The target is a transcriptional regulator of the HxlR family from Pseudomonadota.

Target sequence: MTRSNQISRSSCPVSCALDILGDKWTLLVVRDLIFFRKRYFGDFQNSPEKIATNILSDRLKKLEEGRILLRYRDPANARKVIYMPTEKCLDLVPPIMELLRWGAKYVPESDVHENLVQRFE

Starting minibinder sequence: MISEKEAERLLAILLNDKYLEILFSDAGSSRDFLFLFAALKDAPGISEETKEKVLKKLREKLNEYKFATKKEKETIDRLYNEYLEKKKQ

A model of the two together, with the target as the first chain:
Amino acid sequence: MTRSNQISRSSCPVSCALDILGDKWTLLVVRDLIFFRKRYFGDFQNSPEKIATNILSDRLKKLEEGRILLRYRDPANARKVIYMPTEKCLDLVPPIMELLRWGAKYVPESDVHENLVQRFE
Amino acid sequence: MISEKEAERLLAILLNDKYLEILFSDAGSSRDFLFLFAALKDAPGISEETKEKVLKKLREKLNEYKFATKKEKETIDRLYNEYLEKKKQ
């Protein structure tokens, strides 16, 4: 079925989390889903990082399979699919906020959306 | 398709103020209430007990939501009444 049904590198929870989240795109998709309320595939394509369509598709599928997001048909438009966060997804807010704070503190070219910081402080 | 377990997870979110504040924190959140309501109303894999709890809570939260428009509140109330009529069968 898969390459491994068990933790392949380590039982360390940080390592396990990185096996799911540890690429350039996955947490940005989560950021967009939660903080920017992106729900349709086309919404995610408009990210400032300009994620490629094939990468976005793969990451949304991975997140759905991990039950980090739900995928269902738009009741108002049967041709469209809606992505929504799960409880598991919402539990990623604190670690994303800490990454945001770290980036703002140590990466000079970063720019913080003030509304995001205040809303989730 | 939204499953029974996923509907129960949504109910847990709606009952947890911290998660609710995260998910439903700005003007765009009204749309999410309506999307979820419509998707769950006719979902075949959810027990009636769970469906009723979730739909009732979604309606309550949208009607309490300060950014919800009059039209959005009317829409969810209409959908809820339709659900109640169908439930009688």

All structures and binding effects described here were computed, and none was measured.

## Candidate 1: E6D and Y19F

In the binder's first helix, E6 lay against target L70. In its second, Y19 rested on target E87, L90 and D91 and hydrogen-bonded to D91. With E6D and Y19F together, the candidate ranked lower than the starting design. Its placement was too uncertain to show new contacts. Phenylalanine lacks the tyrosine hydroxyl, so losing the bond to D91 was a plausible cost, though the edits were not separated.

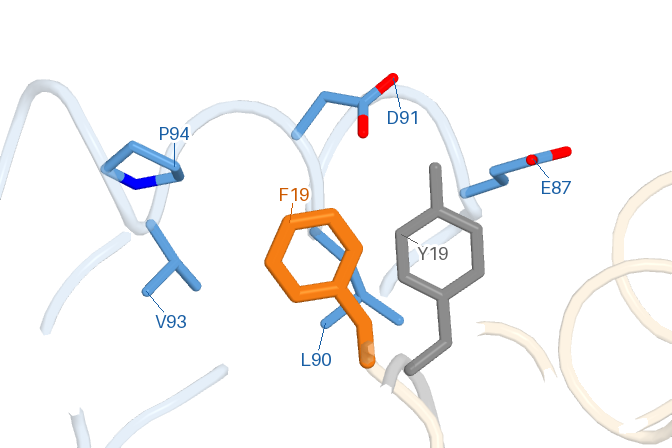
Y19F near target E87, L90 and D91, with the old side chain gray, the new one orange and target residues blue. Throughout, dashed lines are the polar contacts of just the one model drawn; some don't hold up in repeat predictions, and the text doesn't count them.

## Candidate 2: D26G

D26G removed a binder loop carboxylate that formed salt bridges with target R37 and R119. The ranking hardly moved, and the edit was not kept. Glycine only grazed R37, and binder D32 also lost its bridge to that arginine. A new backbone hydrogen bond from binder S25 to R37 may have compensated.

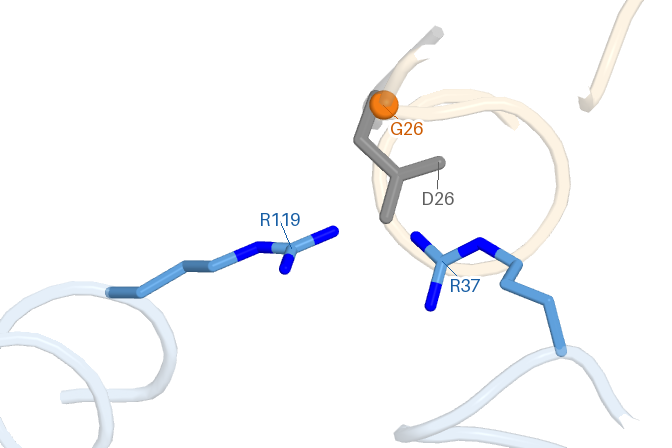
D26G beside target R37 and R119.

## Candidate 3: I22Q

I22Q put an amide in the binder's second helix, where isoleucine had nestled against target V93 and F120. The calculation disfavored it and gave no dependable binding arrangement. Glutamine may have been a poorer partner for these nonpolar side chains.

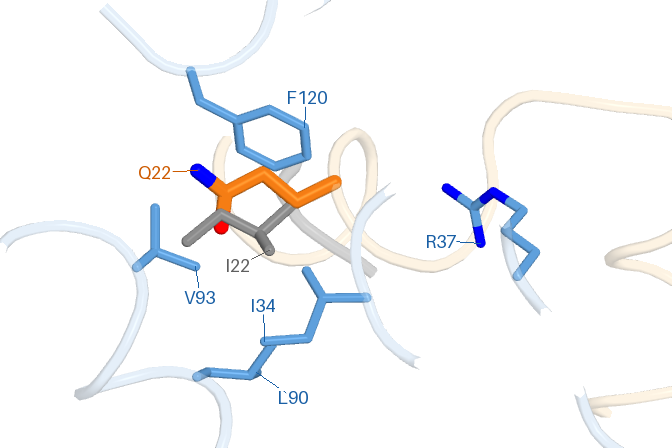
I22Q among target L90, V93 and F120.

## Candidate 4: E6F and L23W

E6F and L23W added aromatic rings to the binder. E6 had touched target L70, while L23, in the second helix, met target P85 and L90 and made a backbone hydrogen bond to R37. This candidate was predicted to bind more weakly. Its contacts were unresolved, so crowding by tryptophan was only one possible cause.

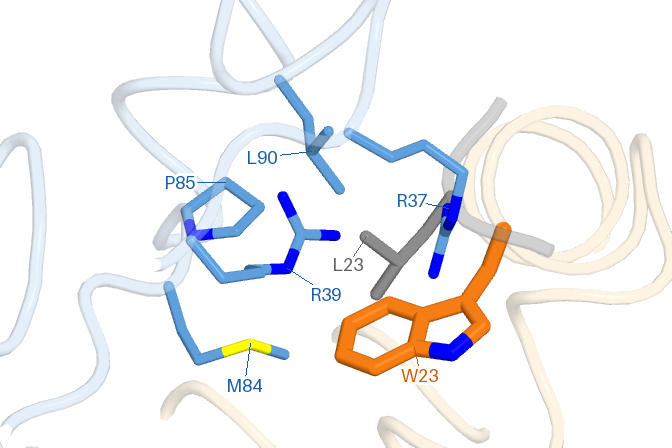
L23W with target R37, M84, P85 and L90.

## Candidate 5: S25D

S25D placed a charge on a binder loop residue that hydrogen-bonded to target R37 and R119. It ranked lower and could not be placed reliably. Despite the nearby arginines, aspartate may have fitted the loop poorly or repelled the binder's adjacent D26.

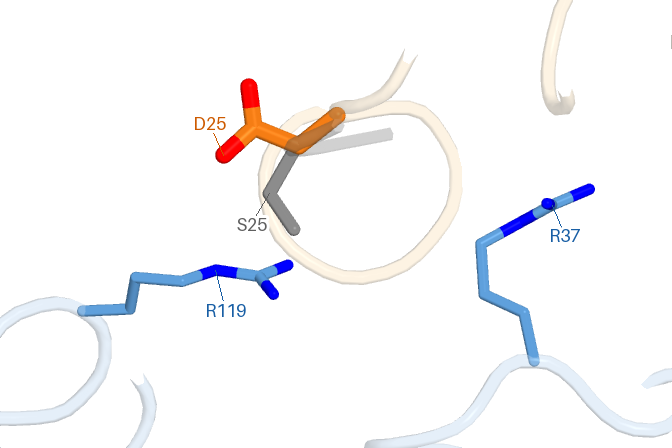
S25D next to target R37 and R119.

## Candidate 6: I22E and F35W

I22E charged the binder residue facing target V93 and F120, and F35W enlarged a third-helix ring that leaned on target I82. The pair ranked about level with the starting design and was not carried forward. No trustworthy structure explained this. Either glutamate was tolerated where glutamine had not been, or tryptophan offset its cost.

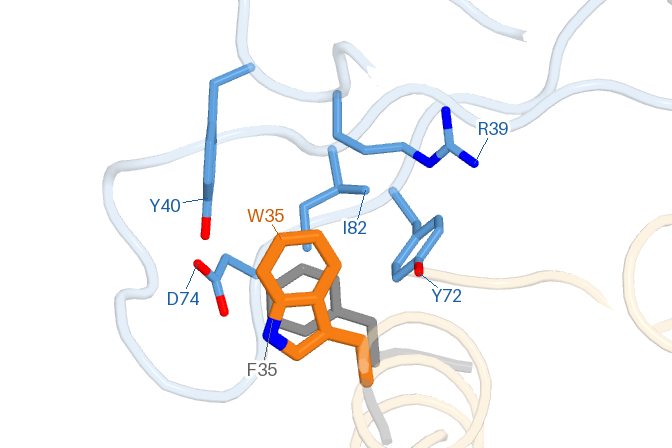
F35W near target Y40, Y72 and I82.

## Candidate 7: D32Q and A38G

D32Q and A38G both altered the binder's third helix. D32 had formed salt bridges with target R37 and R39 and touched M84, while A38 sat against target P75. Weaker binding was predicted, with the geometry left in doubt. Neutralizing the aspartate would remove its salt bridges, and glycine tends to loosen helices, so either edit could have contributed.

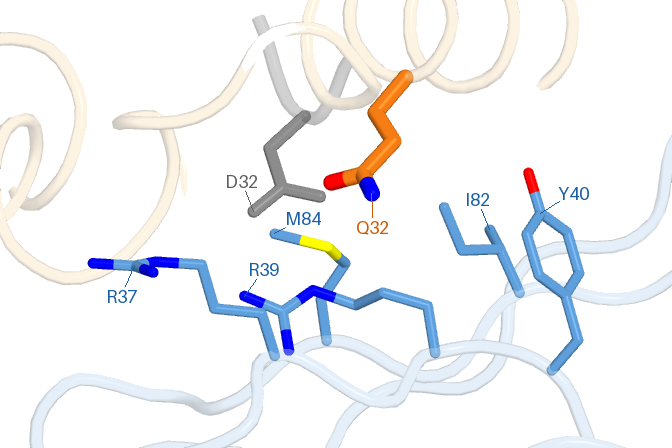
D32Q beside target R37, R39 and M84.

## Candidate 8: I22A

I22A trimmed the binder side chain touching target V93 and F120 to a methyl group. The candidate ranked lower. Although the model did not settle on a placement, alanine was probably too short to cover this patch.

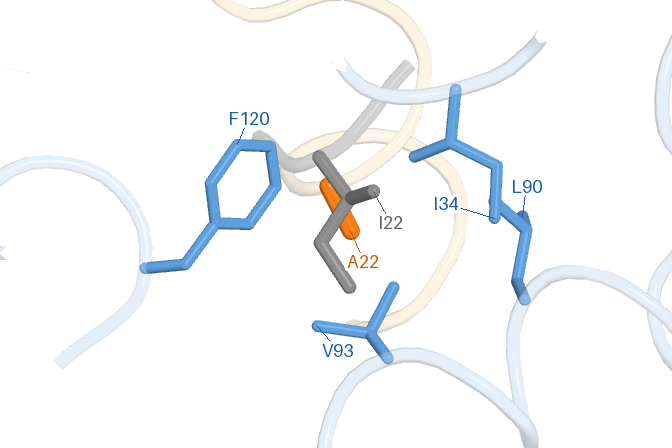
I22A with target I34, L90, V93 and F120.

## Candidate 9: A12R and Y19G

A12R lengthened a first-helix binder residue that just brushed target E87, and Y19G removed the ring lying across target E87, L90 and D91. The combination was disfavored by the calculation, and its contacts remained uncertain. Losing the ring and its hydrogen bond was a likely cost, but the arginine's effect could not be told apart.

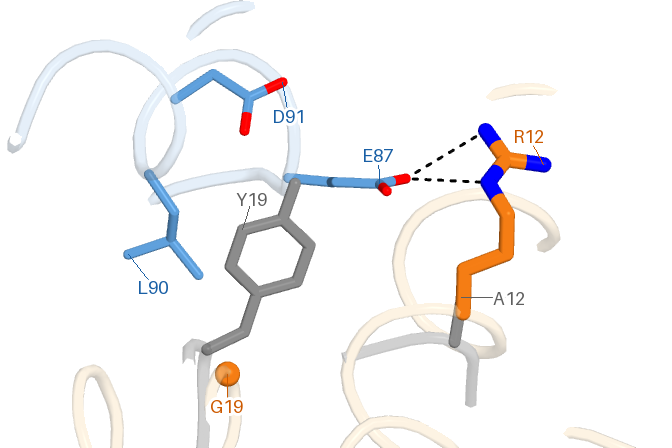
Y19G and A12R near target E87, L90 and D91.

## Candidate 10: D32K and A39I

D32K reversed the binder charge paired with target R37 and R39, while A39I enlarged a third-helix residue touching target Y72. The result ranked lower, leaving the starting design as the best design so far. No reliable complex emerged. Lysine may have been repelled by the arginines, or isoleucine may have crowded Y72.

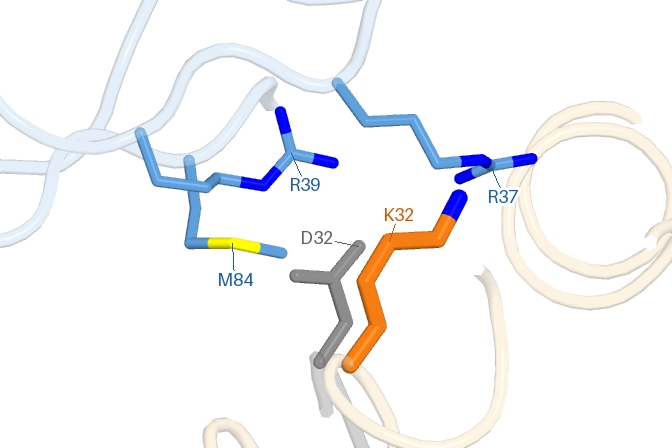
D32K, overlaid on the earlier design's pose, with target R37, R39 and M84.

## Candidate 11: F35N

F35N exchanged the binder's third-helix ring, which touched target I82, for a small amide. This candidate was predicted to bind far more tightly and became the best design so far.

N35 retained the contact with I82 and also met target Y72 and P75. The binder's first helix gained contacts too: R9 formed a salt bridge with target E87 and a hydrogen bond to the backbone of target R67, and L10 reached target L70. Binder S25 stopped packing against target R119. These distant changes suggested that replacing the bulky ring let the whole binder seat better.

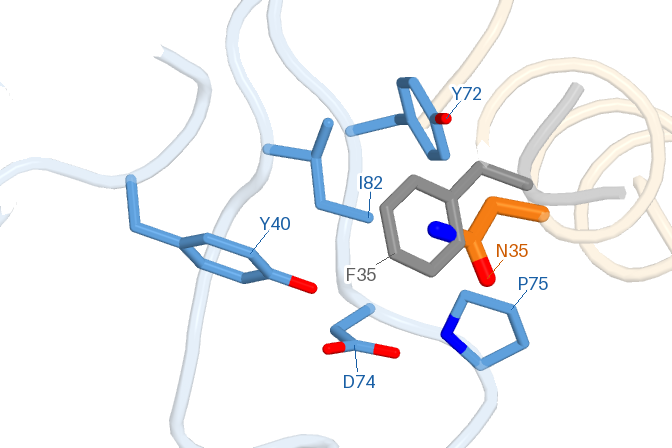
F35N among target Y72, P75 and I82.

## Candidate 12: I13K and N35V

I13K changed a first-helix binder residue tucked against target T86, E87 and L90, and N35V replaced the asparagine touching target Y72, P75 and I82. The pair ranked lower than the F35N design.

The binder shifted on the target. K13 kept E87 and L90, lost T86 and formed a salt bridge with target D91, while V35 traded I82 for target M84. Binder E6 gained a salt bridge to target R67, but binder R9 lost its hydrogen bond there. The new charge pairs apparently did not make up for the altered fit.

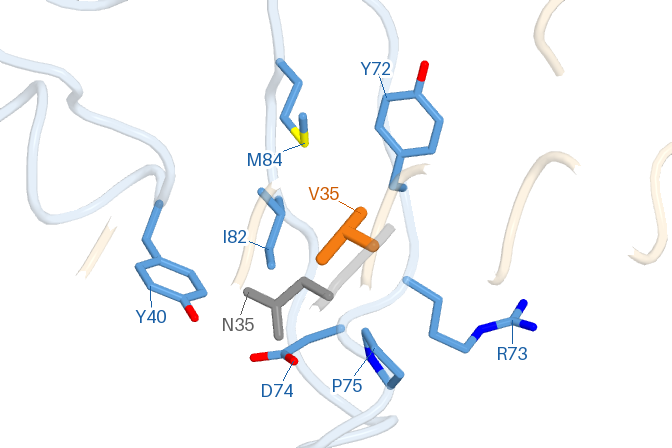
N35V with target Y72, P75, I82 and M84.

## Candidate 13: S25G

S25G removed the binder loop hydroxyl that hydrogen-bonded to target R119. Predicted binding was essentially unchanged, and serine stayed. Glycine made only glancing contact with R119, suggesting that the hydrogen bond contributed little and that aspartate's earlier penalty came from what it added.

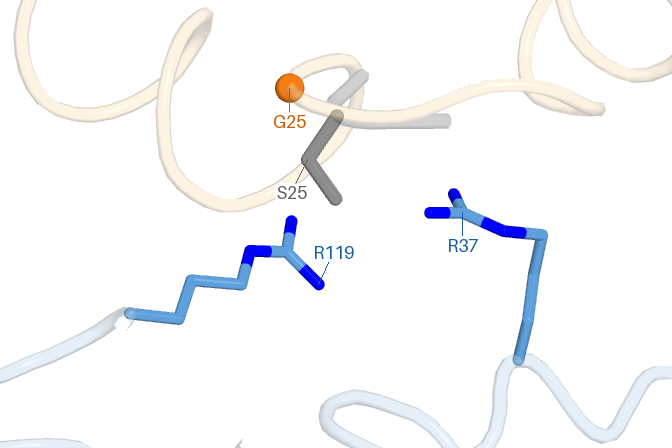
S25G beside target R37 and R119.

## Candidate 14: I13K

I13K was next made alone, replacing the binder's contact with target T86, E87 and L90 while retaining N35. The calculation strongly disfavored it and offered no clear docking position. With both lysine candidates ranking lower, this site seemed to prefer compact nonpolar packing, despite the acidic residues nearby.

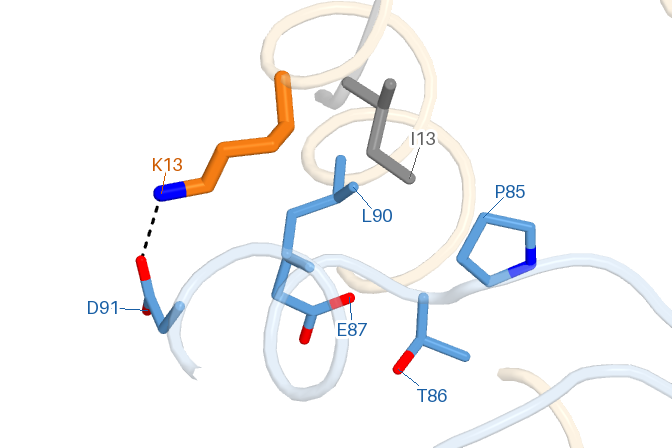
I13K near target T86, E87, L90 and D91.

## Candidate 15: E6D and R9T

E6D and R9T shortened two side chains in the binder's first helix. E6 had only skimmed target L70. R9 had touched target T86, bridged to E87 and bonded to the backbone of R67, but also held its positive charge close to that arginine. The candidate ranked higher and became the best design so far, carrying both edits forward with F35N.

D6 lay against L70 and formed a salt bridge with R67, while T9 hydrogen-bonded to R67 and still touched T86. At target R37, a backbone hydrogen bond from binder G28 replaced the bond from binder S29. Exchanging repulsion for attraction around R67 probably outweighed the lost bridge to E87, although neither edit could be credited alone.

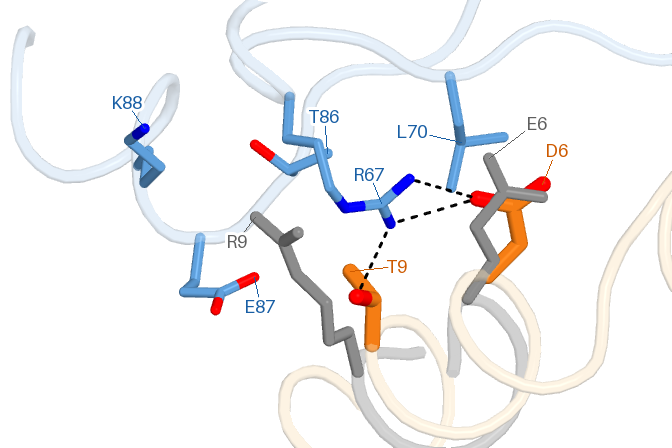
R9T and E6D with target R67, L70, T86 and E87.

## Candidate 16: Y19I

Y19I substituted a branched aliphatic side chain for the binder tyrosine that covered target E87, L90 and D91 and hydrogen-bonded to D91. Much weaker binding was predicted, without a credible view of the new contacts. Nonpolar character alone seemed insufficient, since isoleucine offered neither the ring's reach nor its hydroxyl.

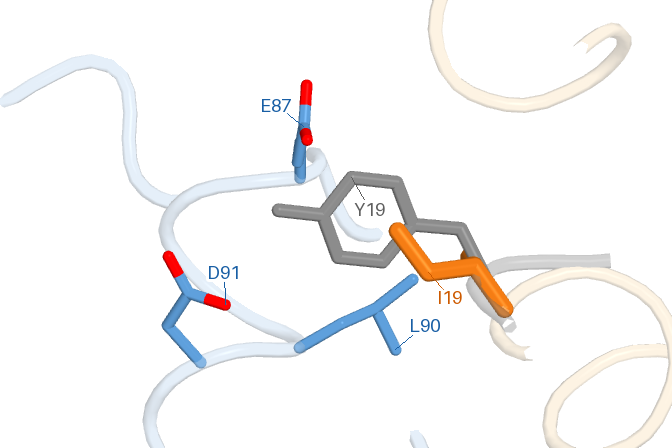
Y19I next to target E87, L90 and D91.

## Candidate 17: K5E

K5E reversed the charge of a first-helix binder lysine lying against the similarly charged target R67. The calculation showed no real preference, so the edit was not adopted. E5 kept the contact and formed a salt bridge with R67. That gain left the flat outcome unexplained, though binder D6 may already have satisfied the arginine.

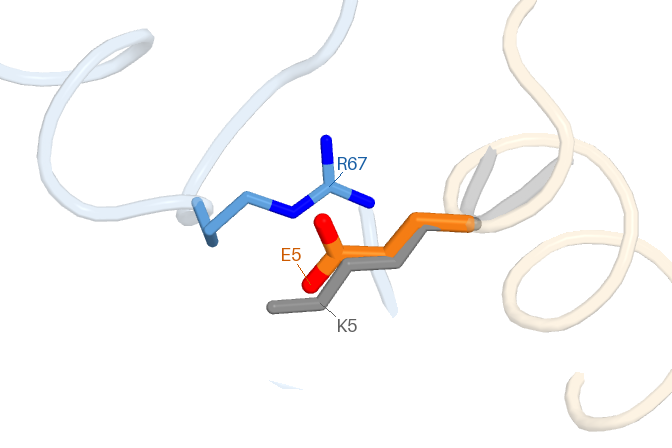
K5E beside target R67.

## What the predictions favored

The best design overall was candidate 15, which carried E6D, R9T and F35N. It ranked far higher than the start, and its interface was predicted with confidence.

Final sequence: MISEKDAETLLAILLNDKYLEILFSDAGSSRDFLNLFAALKDAPGISEETKEKVLKKLREKLNEYKFATKKEKETIDRLYNEYLEKKKQ

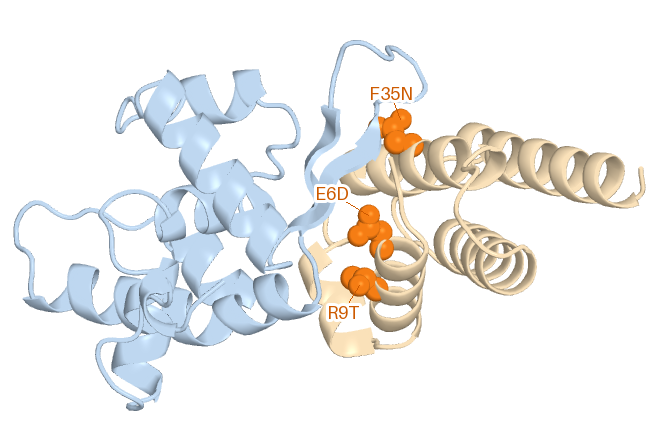
The final complex, with the target pale blue, the binder pale orange and the side chains that differ from the start as orange spheres.

The predictions favored nonpolar packing around target L90, supplied by binder I13, I22 and L23, together with a tyrosine at binder position 19 that could hydrogen-bond to target D91. Against target Y72, P75 and I82, they strongly preferred asparagine to phenylalanine at binder position 35. Short acidic or polar side chains suited the basic sites, with binder D6 and T9 jointly facing target R67 and binder D32 facing target R39. Not every polar contact mattered: the side chain of binder S25 or D26 could be removed with little change, and K5E brought no clear gain.

The binder edits most clearly to avoid were lysine at 13 and isoleucine at 19, followed by alanine or glutamine at 22 and aspartate at 25. Added bulk at 23 and loss of the acid at 32 were also disfavored, but only ever alongside another edit.